# Fitting a minibinder to a polar helical surface

Histidines and glutamates make a demanding binding site. Covering them strips away water, a cost that a binder must repay with hydrogen bonds, ion pairs or close packing. The target here, a ferritin-like diiron domain-containing protein, presents such a surface: a mostly polar helical stretch with a few hydrophobic side chains.

The target sequence is: MDTLEKARIRISHWISHNEHHIEEYELFAEQLEEAGKAAAAAQIRELARLEKASTECLRKALLDLEER

The starting design, a minibinder of 94 residues, is: GRLEEIAELSRLLERGESDEAVRRALELARETGDPESIEAARQFSEQHALAVADAARARREGREPDPNSITARMFRVHAQELLGQVRFKILLAQ

In silico complex, binder last:
Amino acid sequence: MDTLEKARIRISHWISHNEHHIEEYELFAEQLEEAGKAAAAAQIRELARLEKASTECLRKALLDLEER
Amino acid sequence: GRLEEIAELSRLLERGESDEAVRRALELARETGDPESIEAARQFSEQHALAVADAARARREGREPDPNSITARMFRVHAQELLGQVRFKILLAQ
């Protein structure tokens, strides 16, 4: 497998991994709200937002490697 | 091969055979020898135990388990993470 193929596989994996973390963070924030910890929940939701933004960098990199 | 085992694991989860899925996931992760896959399998197993306990509690309280509860959704997130991690390691080994 050549270097570019490995890079596409790795970036695709990082995107998928990040998407799972985003969902986990949002679910965890819901649990924190139910426990009465709204300030902590807000910080975890901010973490999810930042992860979404970082994941967009990965999507742009992947598009460049695919030359779409 | 191992990609077929991942597909079978995914089908087990879709059918709701989660006890068997956990057992197969732990075996598959150990066979990879990959610490990240083993840790993902451990986390999946922990989330399974929480989901089983939550479903049992719902039934004792006279309710059907909610497939969209936070616990059920968290279990599915960890299942997908495990499948993705093991698939990634198998693909890179080729």

Every structure and binding outcome described here comes from computer prediction, and none has been measured.

The binder meets the target with its fourth helix. At one end, binder residues I70, R73 and M74 surround target L27, and R73 forms a salt bridge with target E30. In the middle, binder V77, H78, Q80 and E81 face target H17, H20, E23 and E24. Farther along, binder Q85 hydrogen-bonds to target H13, and binder F88 rests against target R10 and H13.

Each variant makes one change to the binder and is compared with the parent, meaning the best design so far.

## 1. V77H

Binder V77 sits near the middle of the interface, against target H20 and E23. Changing it to histidine is predicted to destabilize the complex severely. The binder can no longer be placed reliably on the target, so there are no new contacts to read. A plausible explanation is that a space suited to compact valine cannot take a larger, polar ring.

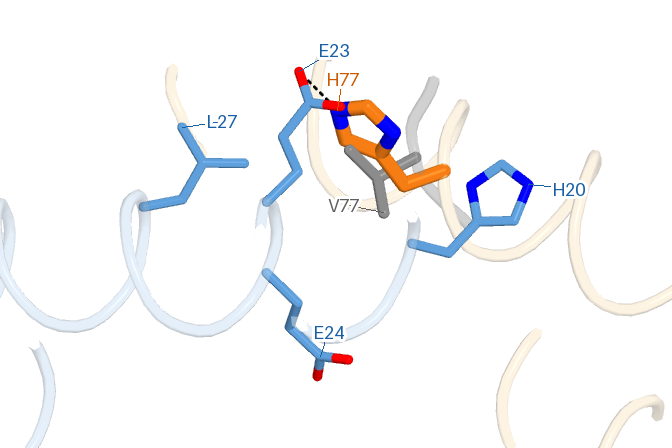
V77H is shown near target H20, E23, E24 and L27, with the old side chain in gray, the new one in orange and target residues in blue. Dashes in these pictures mark polar contacts in a single prediction; the text counts only contacts that most of the models share.

## 2. F88M

Flexible methionine replaces binder F88, whose ring lies against target R10 and H13. The predicted effect is negative. M88 touches H13 but not R10, and although binder Q85 gains packing against H13, the distant salt bridge from binder R73 to target E30 disappears. Arginine and histidine both carry flat groups, which a ring probably covers better than a narrow chain does.

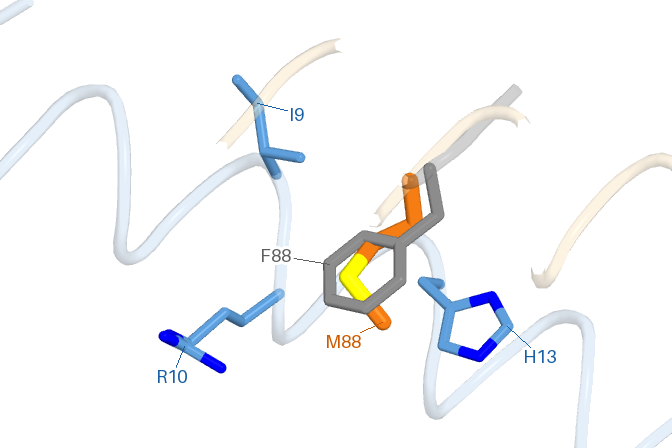
F88M is shown with target I9, R10 and H13.

## 3. F88H

The same phenylalanine, next to target R10 and H13, now becomes histidine. The predicted effect is neutral, and the parent is retained. H88 keeps both neighbors, while binder L91 picks up a contact with target I9. In this setting, a smaller and more polar ring seems able to stand in for phenylalanine.

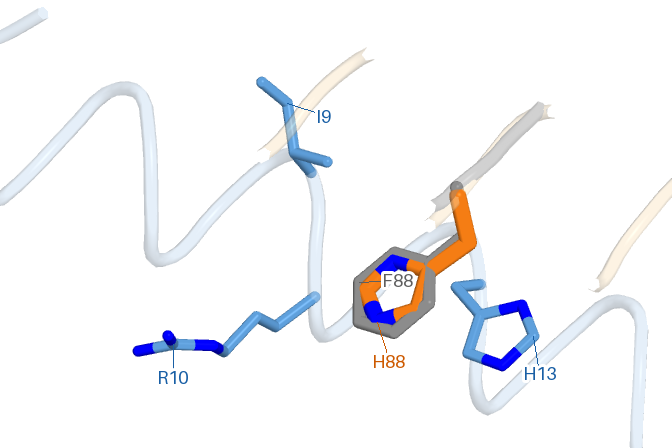
F88H appears beside target I9, R10 and H13.

## 4. Q94W

The binder's last residue, Q94, lies in a loop and only grazes target M1. Tryptophan here is predicted to destabilize the complex greatly. W94 finds no lasting partner, and the binder shifts on the target. Losing so faint a contact hardly explains the result, though a bulky hydrophobic group with nowhere to settle may favor competing arrangements.

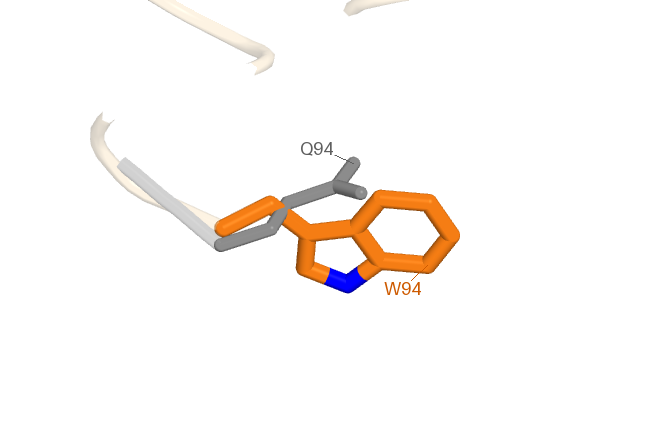
Q94W is shown with no target residue close enough to be drawn.

## 5. Q80A

Binder Q80, which leans against target H20, is shortened to alanine. Predicted stability is essentially unchanged, so the parent stays. A80 still reaches H20, suggesting that the useful contact lies close to the backbone and that the glutamine amide adds little.

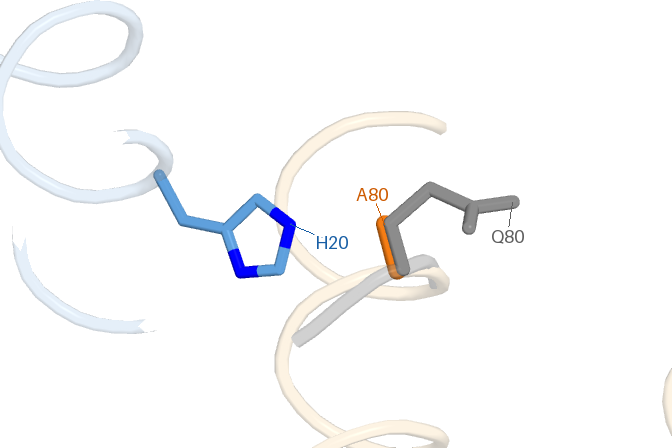
Q80A is shown next to target H20.

## 6. Q80T

Threonine takes the place of the same glutamine beside target H20. This change is predicted to destabilize the complex. T80 also touches H20, so the contacts do not explain the difference. Unlike glutamine and alanine, threonine branches at its beta carbon, which tends to suit helices poorly and may be the cost here.

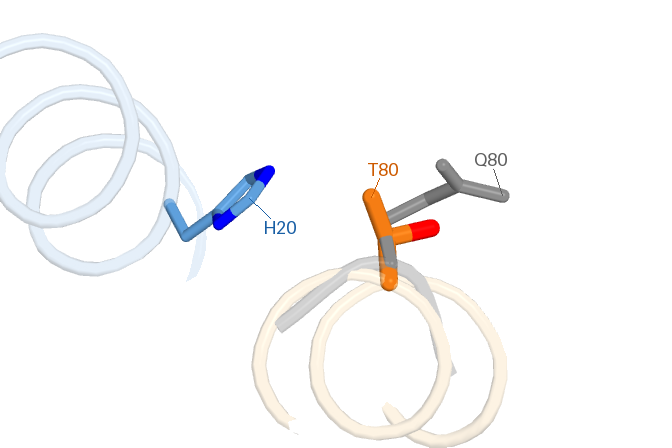
Q80T appears alongside target H20.

## 7. F88I

Isoleucine replaces the binder's F88 ring, which contacts target R10 and H13. The predicted effect is negative. I88 touches target I9 and H13 but, like methionine, gives up R10. Hydrophobicity alone appears insufficient here, and a flat shape that spans R10 and H13 probably matters.

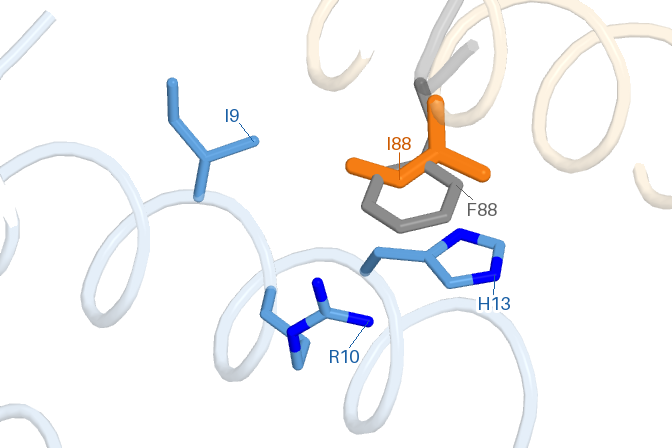
F88I is drawn with target I9, R10 and H13.

## 8. E81S

Binder E81 lies against target H17 and H20 and hydrogen-bonds to both. Changing it to serine has a strongly negative predicted effect. No dependable binding arrangement emerges. Serine can form hydrogen bonds, but it lacks the charge and is probably too short to bridge the histidines as glutamate does.

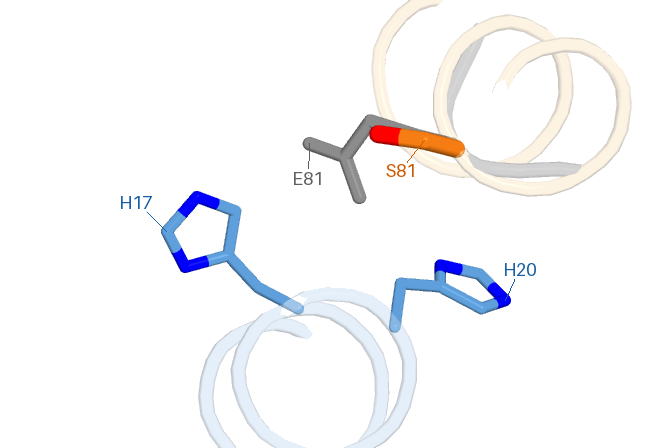
E81S is shown with target H17 and H20.

## 9. E81M

Methionine, similar in length to glutamate, replaces binder E81 where it bonds to target H17 and H20. The change is predicted to destabilize the complex severely. The binder's position becomes uncertain, so new contacts cannot be assigned. Reach alone seems inadequate, presumably because a thioether accepts hydrogen bonds much more weakly than a carboxylate.

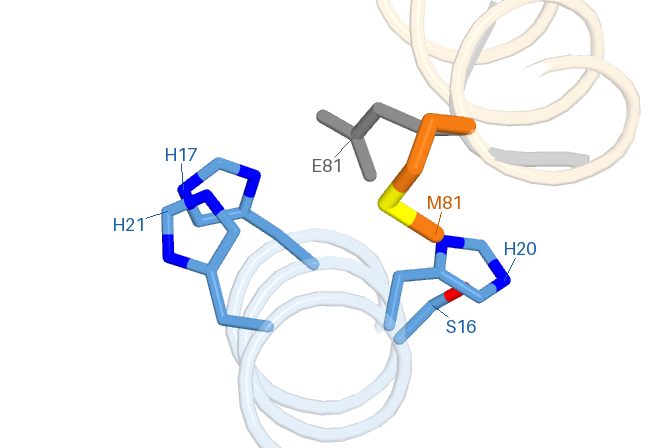
E81M is laid onto the parent's pose, with target S16, H17, H20 and H21 drawn.

## 10. E81H

Binder E81, the hydrogen-bond partner of target H17 and H20, itself becomes a histidine. The predicted effect is large and negative. H81 rests against both rings but hydrogen-bonds to neither. Elsewhere, binder M74 gains contact with target F28, and binder Q80 loses target H20. Filling the space apparently cannot make up for the missing hydrogen bonds.

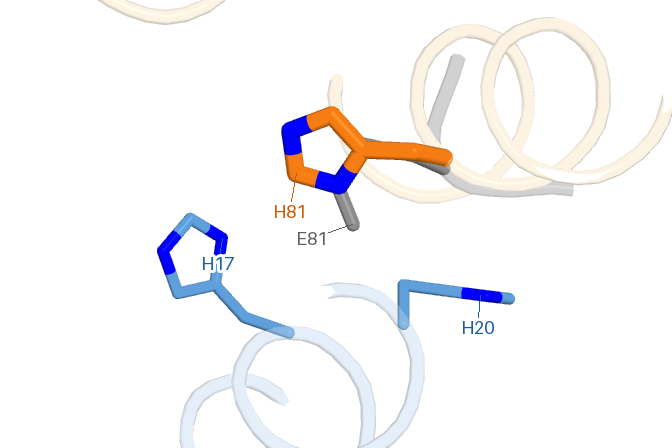
E81H appears with target H17 and H20.

## 11. I70Y

Binder I70, early in the interface helix, touches target L27, E30 and Q31. Changing it to tyrosine is predicted to stabilize the complex, and this variant becomes the parent. Y70 keeps L27 and Q31, loses E30 and adds no hydrogen bond, so the contacts leave the gain unexplained. A side chain with some polarity may suit this partly polar patch better than isoleucine.

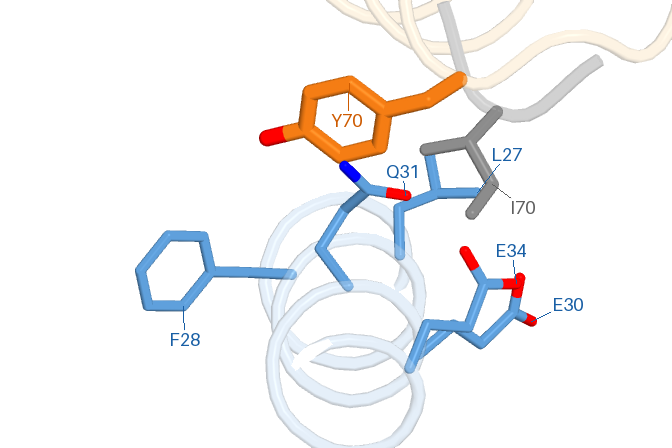
I70Y is shown among target L27, F28, E30, Q31 and E34.

## 12. E81L

In the parent carrying Y70, leucine replaces binder E81, which still bonds to target H17 and H20. The predicted effect is strongly negative. The variant has no trustworthy placement on the target. Leucine's side chain cannot form hydrogen bonds, and would likely shield the histidines from water without offering them a partner.

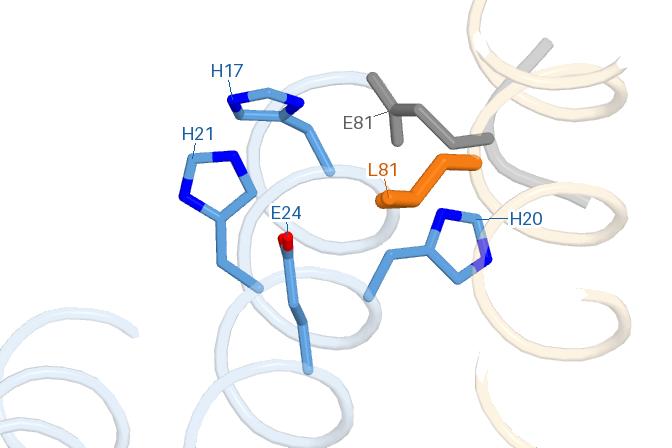
E81L is laid onto the parent's pose beside target H17, H20, H21 and E24.

## 13. Y70N

Binder Y70, resting against target L27 and Q31, becomes the much smaller asparagine. The predicted effect is positive, and N70 is carried forward in the new parent. It preserves that packing while hydrogen-bonding to target E30, Q31 and the backbone of L27. Binder H78 also regains the contact with target E24 that it had at the start.

An amide can both donate and accept hydrogen bonds, and asparagine holds it on a short stem with little flexibility to lose on binding. That combination probably matches the polar groups clustered here.

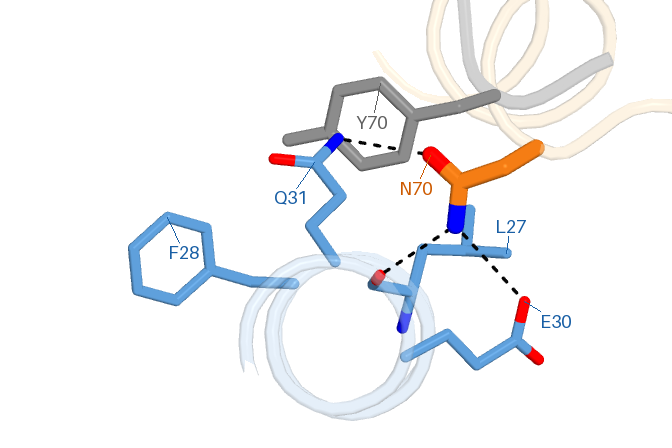
Y70N is drawn with target L27, F28, E30 and Q31.

## 14. F88H

In the parent carrying N70, binder F88 touches target I9 as well as R10 and H13. Histidine in its place is predicted to destabilize the complex. H88 keeps R10 and H13 but misses I9, which binder L92 now contacts.

The same change is neutral in variant 3, where the parent's phenylalanine has no I9 contact to lose. This may account for the difference, and it illustrates why a change tolerated in one parent needs testing again in another.

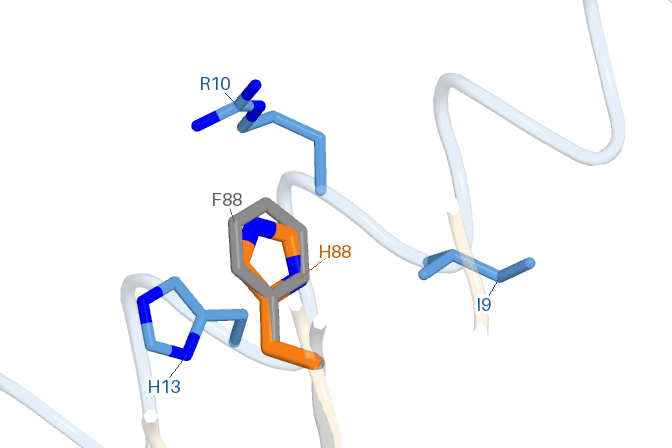
F88H is shown near target I9, R10 and H13.

## 15. N70T

Threonine, also small and polar, replaces binder N70, which hydrogen-bonds to target E30, Q31 and the L27 backbone. The change is predicted to destabilize the complex greatly. T70 still touches L27 and Q31 and bonds to E30, but the hydrogen bonds to Q31 and the backbone are gone. Its hydroxyl probably cannot reproduce the reach and geometry of the amide.

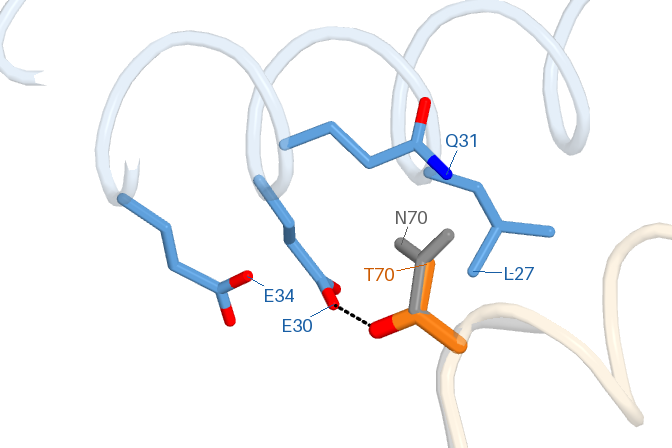
N70T appears with target L27, E30, Q31 and E34.

## 16. E81P

Binder E81, bridging target H17 and H20 from within the helix, becomes proline. The predicted effect is severely negative, and the binder's location on the target is left unresolved. As with every other change at this position, loss of the carboxylate is the likely cause. Proline also lacks a backbone NH and may kink the helix.

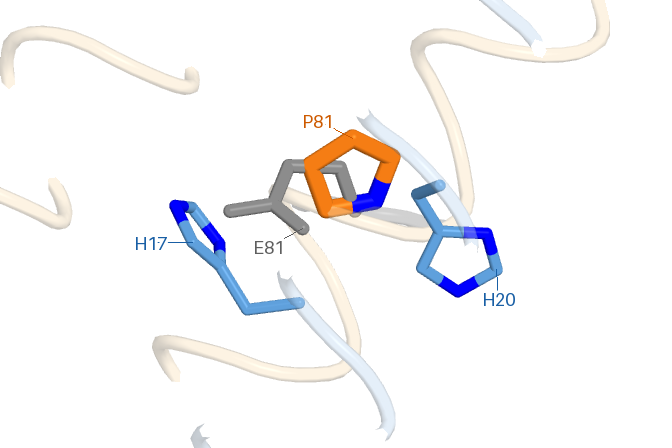
E81P is shown beside target H17 and H20.

## 17. F88M

Methionine replaces binder F88 in the N70 parent, where the ring meets target I9, R10 and H13. This is predicted to destabilize the complex. M88 retains only H13, while binder L92 gains contacts with target K6, I9 and R10. These additions apparently do not compensate for the ring, which agrees with variant 2.

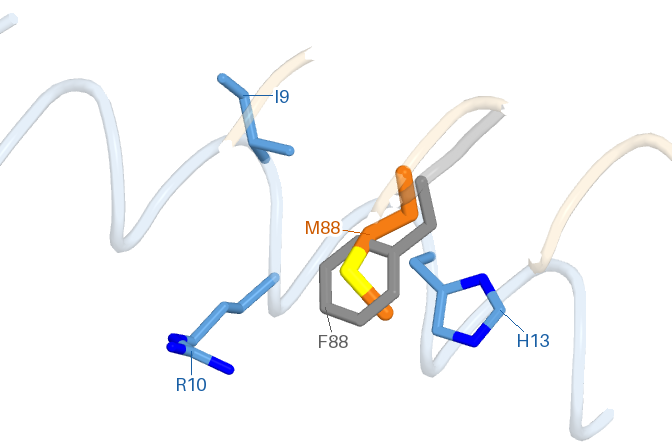
F88M is drawn beside target I9, R10 and H13.

## What this target wants from a binder

The best design overall is variant 13. It differs from the start only by I70N, reached by way of tyrosine, and is predicted to form a far more stable complex with a confidently modelled interface.

Its sequence is: GRLEEIAELSRLLERGESDEAVRRALELARETGDPESIEAARQFSEQHALAVADAARARREGREPDPNSNTARMFRVHAQELLGQVRFKILLAQ

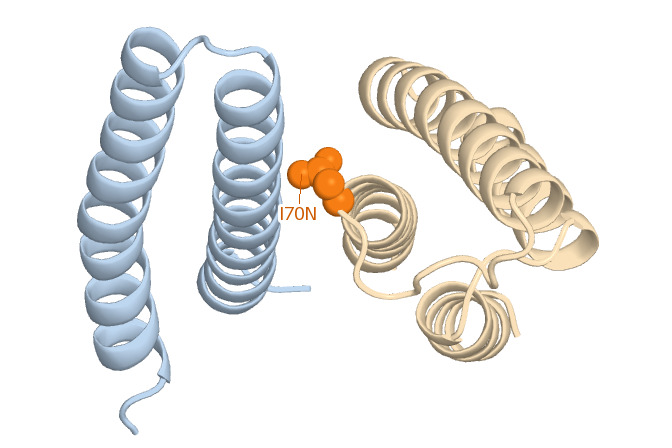
The whole final complex is shown with the target in pale blue, the binder in pale orange and the side chain changed by I70N as orange spheres.

The predictions favor a helix that matches polar groups precisely. At binder position 81, they favor a glutamate bridging target H17 and H20, since serine, methionine, histidine, leucine and proline all carry large predicted penalties. At position 70, they favor asparagine, whose amide bonds to target E30, Q31 and the L27 backbone. At position 88, they favor phenylalanine across target I9, R10 and H13. Methionine and isoleucine fall short there, and histidine keeps pace only in the starting design.

Compact valine is favored over histidine at binder position 77, although no other replacement is tested. Position 80 accepts glutamine or alanine more readily than threonine. Binder R73, M74, H78, Q85 and L91 also contact the target, but no variant tests them directly.

The predictions argue against removing the central carboxylate, exchanging the asparagine amide for threonine's hydroxyl, replacing the phenylalanine with a nonaromatic chain, or putting tryptophan at the binder's C-terminus.